These notes follow one antibody Fv, a heavy and a light variable domain, as it was mutated against a YlxR family protein from Leptolyngbyales. Every structure and every binding effect here was computed, not measured, and any of them could be mistaken.

Target: MKPNLRCCVSCRKIADKEDFWRIVRVYSTRTVQLDHGMGRSAYLCPTAACLQAAQKKNRLARALRVTVPETLYQVLWQRLAEDSASPRTPDPDATFPSSQASPPVQGLG

Starting design, heavy then light: VH: QVQLQQSGPGLVKPSQTLSLTCGISGDSISDSYLFWNWLRQSPSRGLEWLGRTYYSTRWQNDYAVSMKSRITINPDTSRNQFSLQLNSVTPEDTAVYYCARMSLSDDDDGTMALDVWGRGTLVTVSS VL: QSVLTQPPSASGTPGQRVTISCSGSSSNIGDFDVNWYQQVPGKPPKLLIYYDDERASGVSDRFSGSKSGTSASLAISGLQSEDEADYYCEAPDLELGSMVFGGGTKLTVL

Residues are numbered sequentially along each chain. The antibody faced a strongly basic patch of the target, built from two helices, nearby strands and the loops between them. In the starting model the heavy chain covered the less charged part. Heavy Tyr33 (CDR-H1) lay against target Ala49 and hydrogen-bonded to Gln52, heavy Phe35 (CDR-H1) and Leu104 (CDR-H3) rested on Cys11, and heavy Asp106 (CDR-H3) hydrogen-bonded to Gln52. The light chain met the arginines: light Asp33 (CDR-L1) formed a salt bridge with Arg59, Asp52 (CDR-L2) with Arg62, and Glu90 (CDR-L3) with Arg12. Light Phe32, Pro92 and Leu94 filled in around Cys7.

Each step was compared with the running best, which was replaced only when a variant surpassed it.

## Step 1: heavy D106T + light Y51N

Together, these two mutations were predicted to be severely damaging, and the starting design stayed the running best. Asp106 had hydrogen-bonded to target Gln52, and its backbone had bonded to Lys56. Light Tyr51, in CDR-L2, had lain across Arg59 and Arg62. The variant's complex could not be modelled dependably, so there were no new contacts to compare. One plausible factor is that threonine lacks aspartate's negative charge, which suits a site beside Lys56, but the pair was not separated.

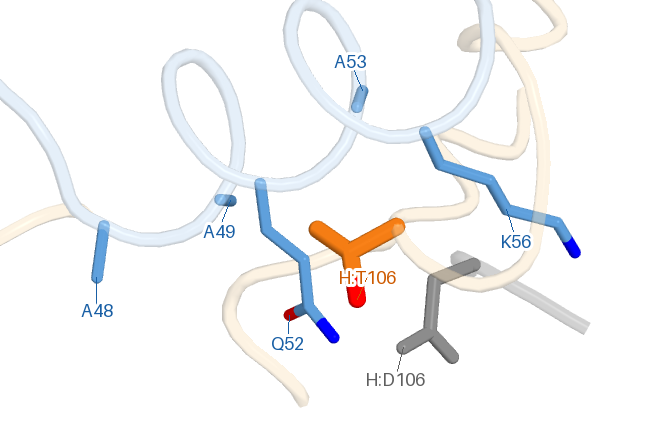
Heavy D106T, laid onto the earlier design's pose, with the old side chain in gray, the new one in orange and target residues including Gln52 and Lys56 in blue. Here and below, any dashes link polar atoms that lie close in one sampled model; the text follows the consensus of the predictions, so the two can differ.

## Step 2: heavy G110Q

This single mutation brought a large predicted loss, so the running best was unchanged. Gly110 sits in CDR-H3 and had made only slight contact with target Lys57. With glutamine there, no reliable arrangement of the complex emerged. Glycine has no side chain and glutamine has a long one, so crowding is a reasonable inference, though not one the model could show.

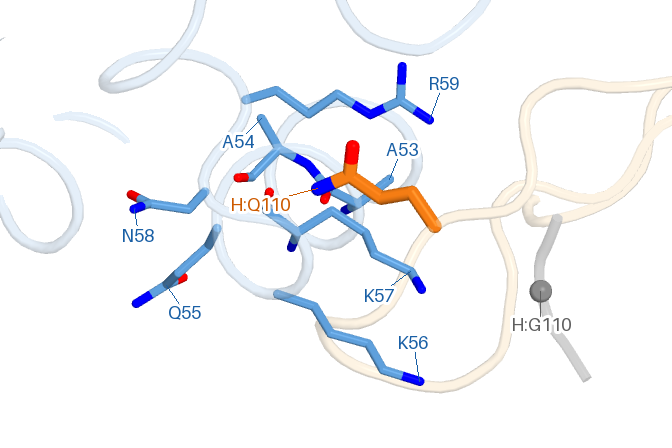
Heavy G110Q, laid onto the earlier design's pose, near target Lys56, Lys57 and Arg59.

## Step 3: heavy Y33F + light N35K + light Y51N

Predicted binding was far weaker with this trio, and the running best stood. Heavy Tyr33 had touched target Ala49 and Gln52 and hydrogen-bonded to Gln52. Light Asn35 (CDR-L1) had only grazed Arg12, while light Tyr51 had covered Arg59 and Arg62. Again the model settled on no trustworthy complex. Phenylalanine keeps the ring but has no hydroxyl, so losing the bond to Gln52 may have contributed. The three effects cannot be told apart.

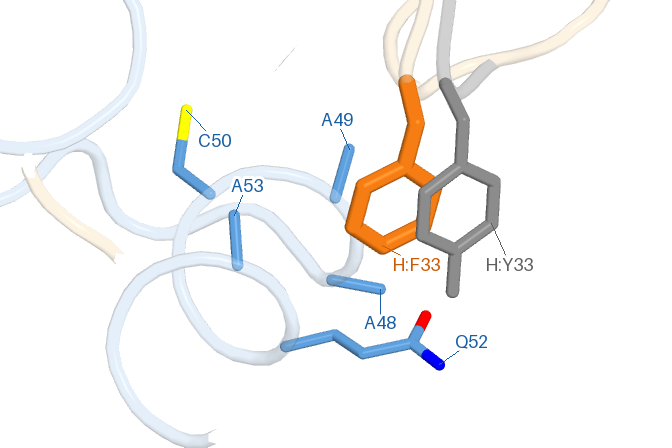
Heavy Y33F, laid onto the earlier design's pose, near target Ala49 and Gln52.

## Step 4: light A91Q

Light A91Q was predicted to be strongly damaging, and it was not carried forward. Ala91, in CDR-L3, had touched target Arg12 only lightly, between two neighbors, Glu90 and Pro92, that held the same arginine more firmly. The glutamine variant gave no dependable pose. The likeliest reading is one of size: a bulkier side chain may have disturbed a tightly filled spot.

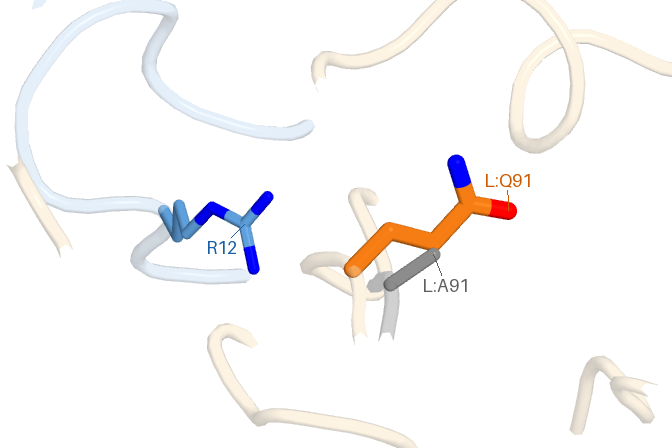
Light A91Q, laid onto the earlier design's pose, near target Arg12.

## Step 5: heavy F35Y

Here predicted binding was greatly improved, and the variant became the running best. Residue 35 lies in CDR-H1, and both the old phenylalanine and the new tyrosine rested against target Cys11. Elsewhere, heavy Met112 gave up its contact with Ala53. Tyrosine adds only a hydroxyl to the ring, and no new target contact was recorded for it. The contact record therefore shows that the change was accommodated, but not why the gain was so large.

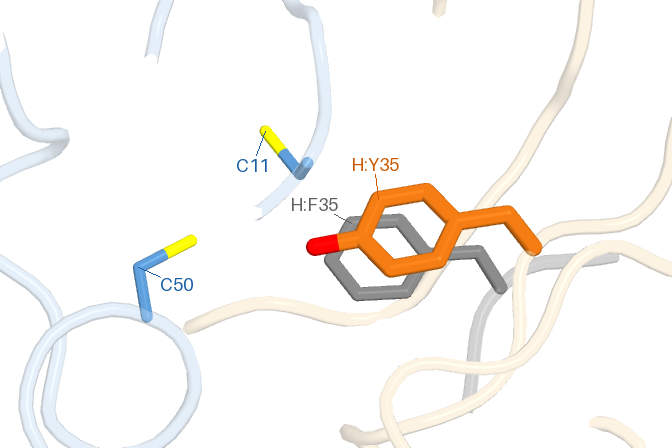
Heavy F35Y near target Cys11 and Cys50.

## Step 6: heavy S32T + heavy L114F

This pair was superior by the score, a plain predicted gain, and both mutations joined the running best. Residue 32, in CDR-H1, brushed target Ala49 as serine and did the same as threonine. Residue 114, in CDR-H3, had no steady contact with the target before or after. The one recorded difference was a loss, light Tyr51 moving off Lys57. Nothing at the interface accounts for the improvement, and neither mutation can be credited alone.

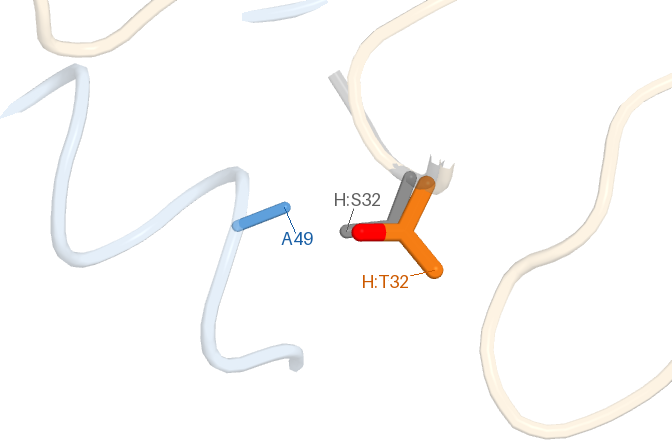
Heavy S32T near target Ala49.

## Step 7: heavy Y35D

Replacing the recently introduced tyrosine with aspartate was predicted to be severely damaging, so Tyr35 stayed. Its ring had been resting on target Cys11, and the aspartate variant yielded no reliable complex. Aspartate is small, charged and without a ring, so it probably could not fill the same space against Cys11.

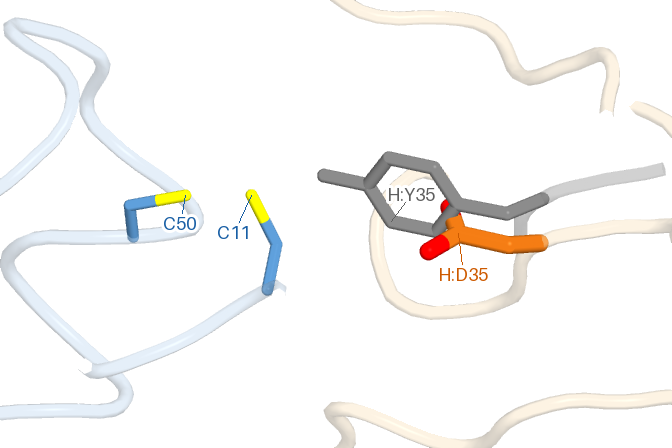
Heavy Y35D near target Cys11 and Cys50.

## Step 8: heavy Y35N + light D52L

The pair caused a large predicted loss, and the running best was kept. This time the complex could be modelled. Heavy Asn35 had no steady hold on the target where Tyr35 had covered Cys11. Light Leu52 merely skimmed Arg62, where Asp52 had formed a salt bridge. Heavy Leu104 also lost Ser10 and Ala53, and light Asp31 lost its salt bridge with Arg40. New contacts from heavy Tyr33, light Tyr51 and light Leu94 did not make up for this. Leucine has no charge to offer an arginine, which may explain part of the result, but the two mutations were not tested apart.

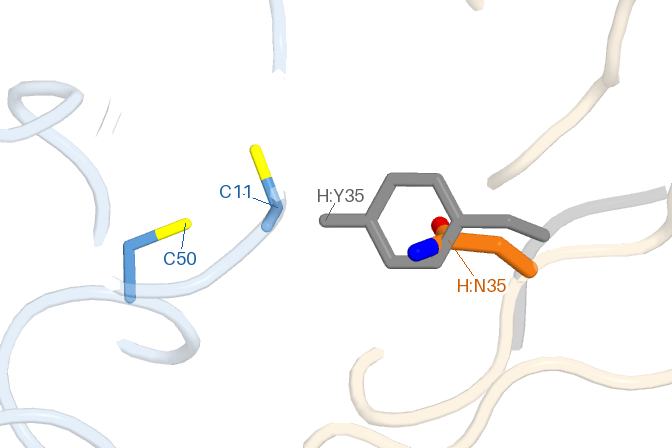
Heavy Y35N near target Cys11 and Cys50.

## Step 9: light D33E

Predicted binding was essentially unchanged, and the running best kept its aspartate. In that design, light Asp33 in CDR-L1 bonded through its backbone to target Arg12 and formed a salt bridge with Arg62. Glutamate kept both contacts. The two residues carry the same negative charge and differ only in length, which probably explains the tolerance.

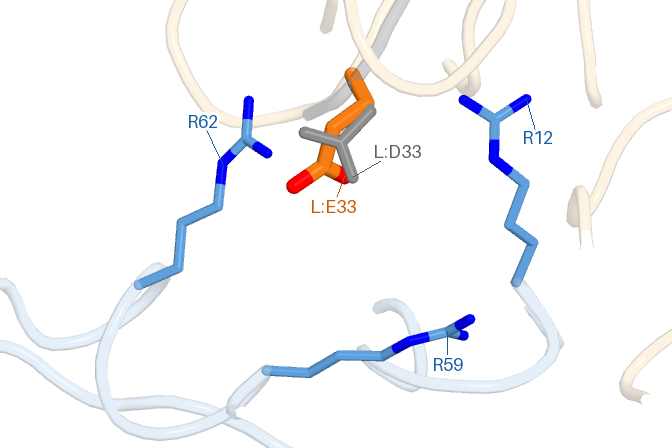
Light D33E near target Arg12, Arg59 and Arg62.

## Step 10: heavy D106Q + light Y51W + light P92E

This combination was far inferior by the score and was set aside. Heavy Asp106 had hydrogen-bonded to target Gln52, with its backbone bonded to Lys56. Light Tyr51 had made light contact with Lys57, Arg59 and Arg62, and light Pro92 had rested on Cys7 and Arg12. The variant gave no usable pose. As with threonine in Step 1, glutamine removes the negative charge at 106, a possible contributor, but three simultaneous mutations leave the cause open.

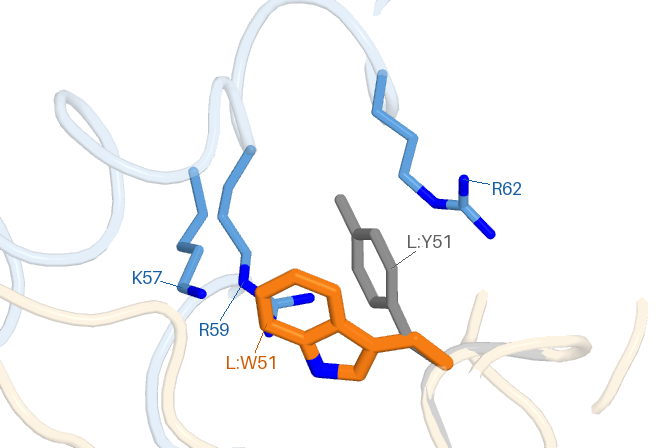
Light Y51W, laid onto the earlier design's pose, near target Lys57, Arg59 and Arg62.

## Step 11: heavy Y54Q + light S98M

Predicted binding was weaker, though not drastically, and the running best remained. Heavy Tyr54, in CDR-H2, had grazed target Lys13, and Gln54 lost even that steady touch. Light residue 98, in CDR-L3, skimmed Ile14 as serine and again as methionine. Such faint contacts explain little of the loss, and neither mutation can be singled out.

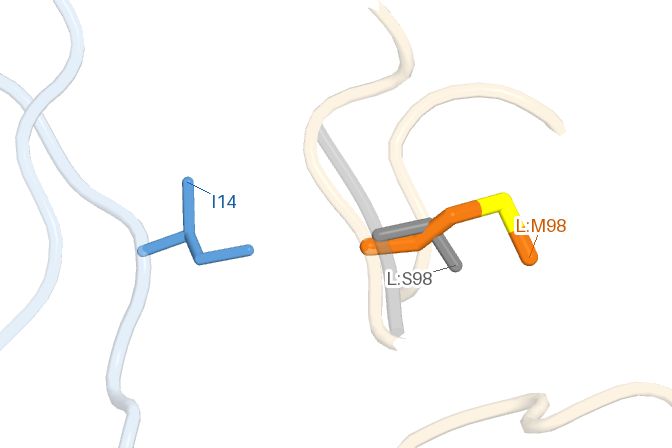
Light S98M near target Ile14.

## Step 12: heavy Y33R + light D33Y + light D52L

Together these mutations were predicted to be damaging, by a plain margin, and none was kept. Heavy Arg33 lost Tyr33's contact with target Ala49 and its hydrogen bond to Gln52. Light Tyr33 kept the backbone bond to Arg12 but not the salt bridge with Arg62, and light Leu52 lost its own bridge to that arginine. The bridge from light Asp31 to Arg40 went too. Removing two negative charges that faced Arg62 likely hurt, although the share owed to each mutation is unknown.

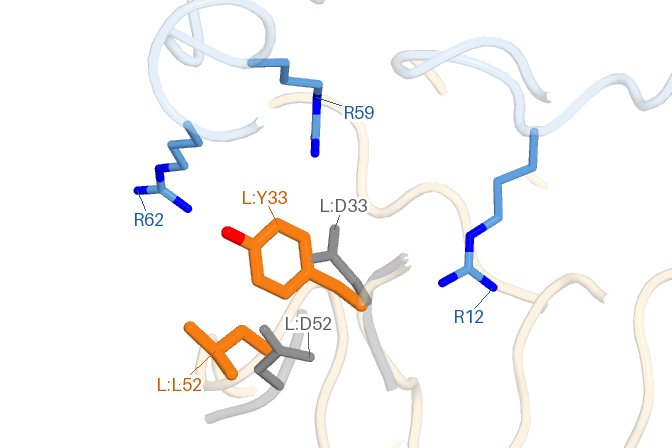
Light D33Y and D52L near target Arg12, Arg59 and Arg62.

## Step 13: heavy Y33R + light F32L + light E90D

A large predicted loss followed, and the running best was retained. The two light-chain changes kept their main contacts: Leu32 still covered target Cys7, and Asp90 still paired with Arg12. Heavy Arg33, in contrast, had no steady contact where Tyr33 had met Ala49 and Gln52. Heavy Leu104 also left Ala53, while light Pro92 gained Ile14. Arginine lacks tyrosine's ring and brings a positive charge to a basic surface, so it is a reasonable suspect, but the trio does not isolate it.

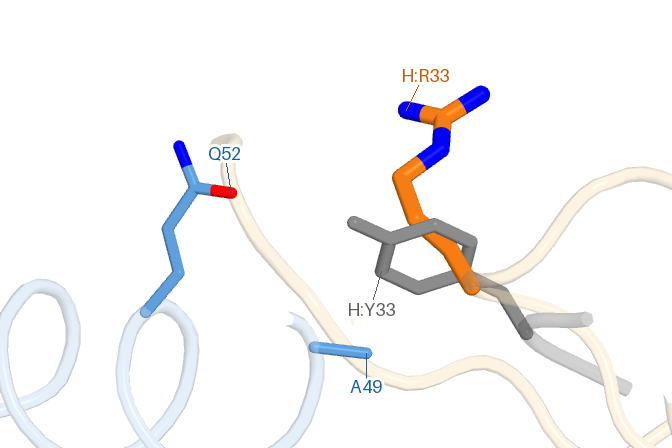
Heavy Y33R near target Ala49 and Gln52.

## Step 14: heavy D108E + light Y51S

This pair was predicted to be tolerated, with no real change, and the running best stayed as it was. Heavy residue 108, in CDR-H3, had no steady target contact as either acid. Light Ser51 still skimmed target Arg59 and Arg62 but no longer reached Lys57, and the backbone bond from heavy Asp106 to Lys56 disappeared. Tyr51's contacts had been slight in this design, which may be why so small a residue cost so little.

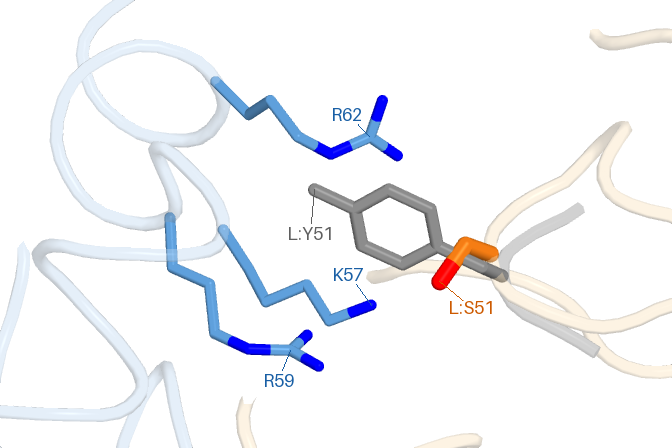
Light Y51S near target Lys57, Arg59 and Arg62.

## Step 15: heavy D107K + heavy M112S + light M99L

Predicted binding was improved by a plain margin, and all three mutations entered the running best. In CDR-H3, Met112 had lain against target Ser10 and Arg59, whereas Ser112 hydrogen-bonded to the backbone of Ser10 and to Arg59. Heavy Lys107 lost Asp107's slight touch on Lys56, and light Leu99 grazed Arg12 and Ile14 just as methionine had. Heavy Tyr33, Met102 and Asp109 gained contacts, while Asp106 lost its backbone bond to Lys56. Serine's polarity suits these new bonds and may have helped, though the credit stays shared.

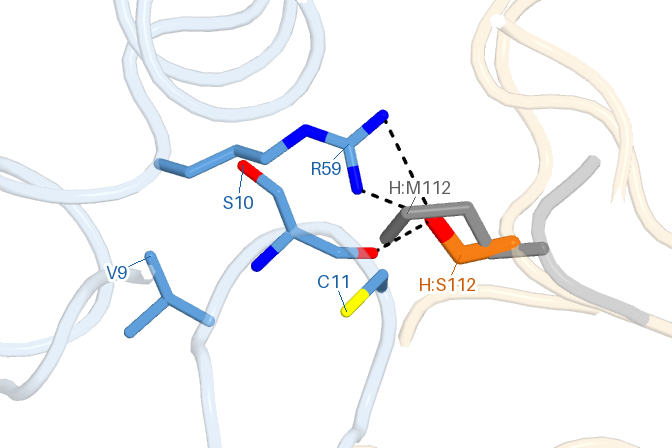
Heavy M112S near target Ser10, Cys11 and Arg59.

## Step 16: heavy L104F + heavy S112G

The pair was predicted to be damaging, a plain loss, and was not adopted. Heavy Phe104 kept most of Leu104's contacts, losing target Cys50 but adding a backbone bond to Gln52. Gly112 lost the bonds to Ser10 and Arg59, and made a backbone bond to Arg12 instead. Other contacts shifted both ways, including the loss of Tyr33's hydrogen bond to Gln52. Glycine has no side chain with which to replace serine's bonds, a likely but unisolated part of the loss.

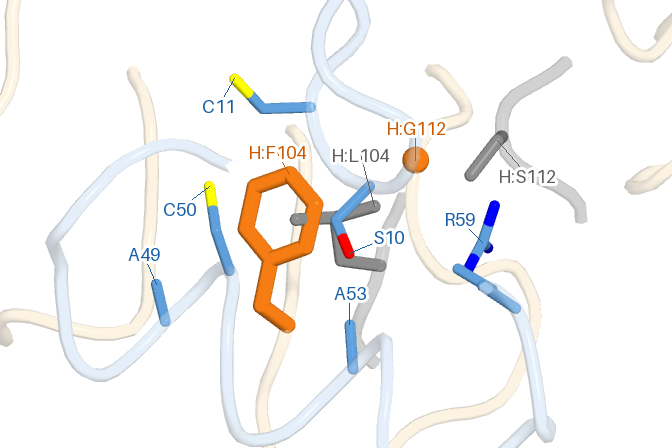
Heavy L104F and S112G near target Ser10, Cys11, Ala49 and Arg59.

## The best design

The overall best was the design from Step 15, predicted to bind far better than the start. It carried heavy S32T, F35Y, D107K, M112S and L114F, with light M99L.

Final design, heavy then light: VH: QVQLQQSGPGLVKPSQTLSLTCGISGDSISDTYLYWNWLRQSPSRGLEWLGRTYYSTRWQNDYAVSMKSRITINPDTSRNQFSLQLNSVTPEDTAVYYCARMSLSDKDDGTSAFDVWGRGTLVTVSS VL: QSVLTQPPSASGTPGQRVTISCSGSSSNIGDFDVNWYQQVPGKPPKLLIYYDDERASGVSDRFSGSKSGTSASLAISGLQSEDEADYYCEAPDLELGSLVFGGGTKLTVL

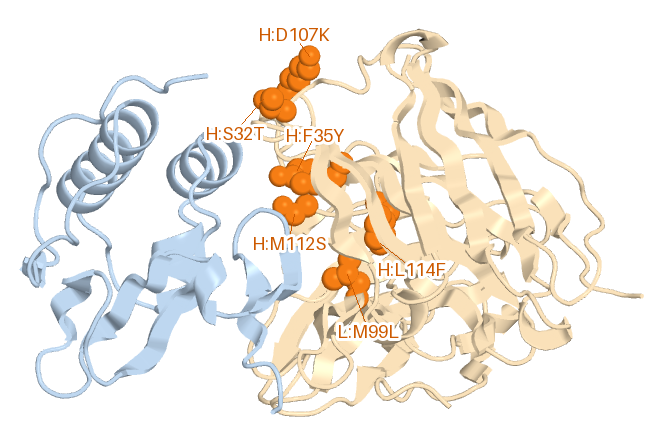
The whole final complex, with the target in pale blue, the binder in pale orange and the side chains that differ from the start as orange spheres.

## What this target wants from a binder

The predictions favored an aromatic residue at heavy 35, against target Cys11. Tyrosine was much better than phenylalanine, and aspartate alone was severely damaging. Asparagine also did badly, but alongside another mutation. At heavy 33, tyrosine is the safest choice, since it meets Ala49 and Gln52; phenylalanine and arginine appeared only in combinations that lost.

The arginines called for acids. Light 33 accepted aspartate or glutamate, while light Asp52 and Glu90 paired with Arg62 and Arg12. Leucine at light 52 lost the salt bridge in both combinations that included it. Heavy Asp106, near Gln52 and Lys56, is worth keeping, though its two replacements were never tested alone.

Heavy 112 seems to suit a small polar residue that can bond to Ser10 and Arg59, and leucine at heavy 104 fits the surface around Cys11 and Ala49, but the evidence for both comes from combinations. Light 51 looks more flexible, since serine was tolerated there alongside a second mutation.

What to avoid is clearest at heavy Gly110 and light Ala91, where glutamine alone was predicted to be severely damaging: a faint contact does not mean there is room for a larger side chain.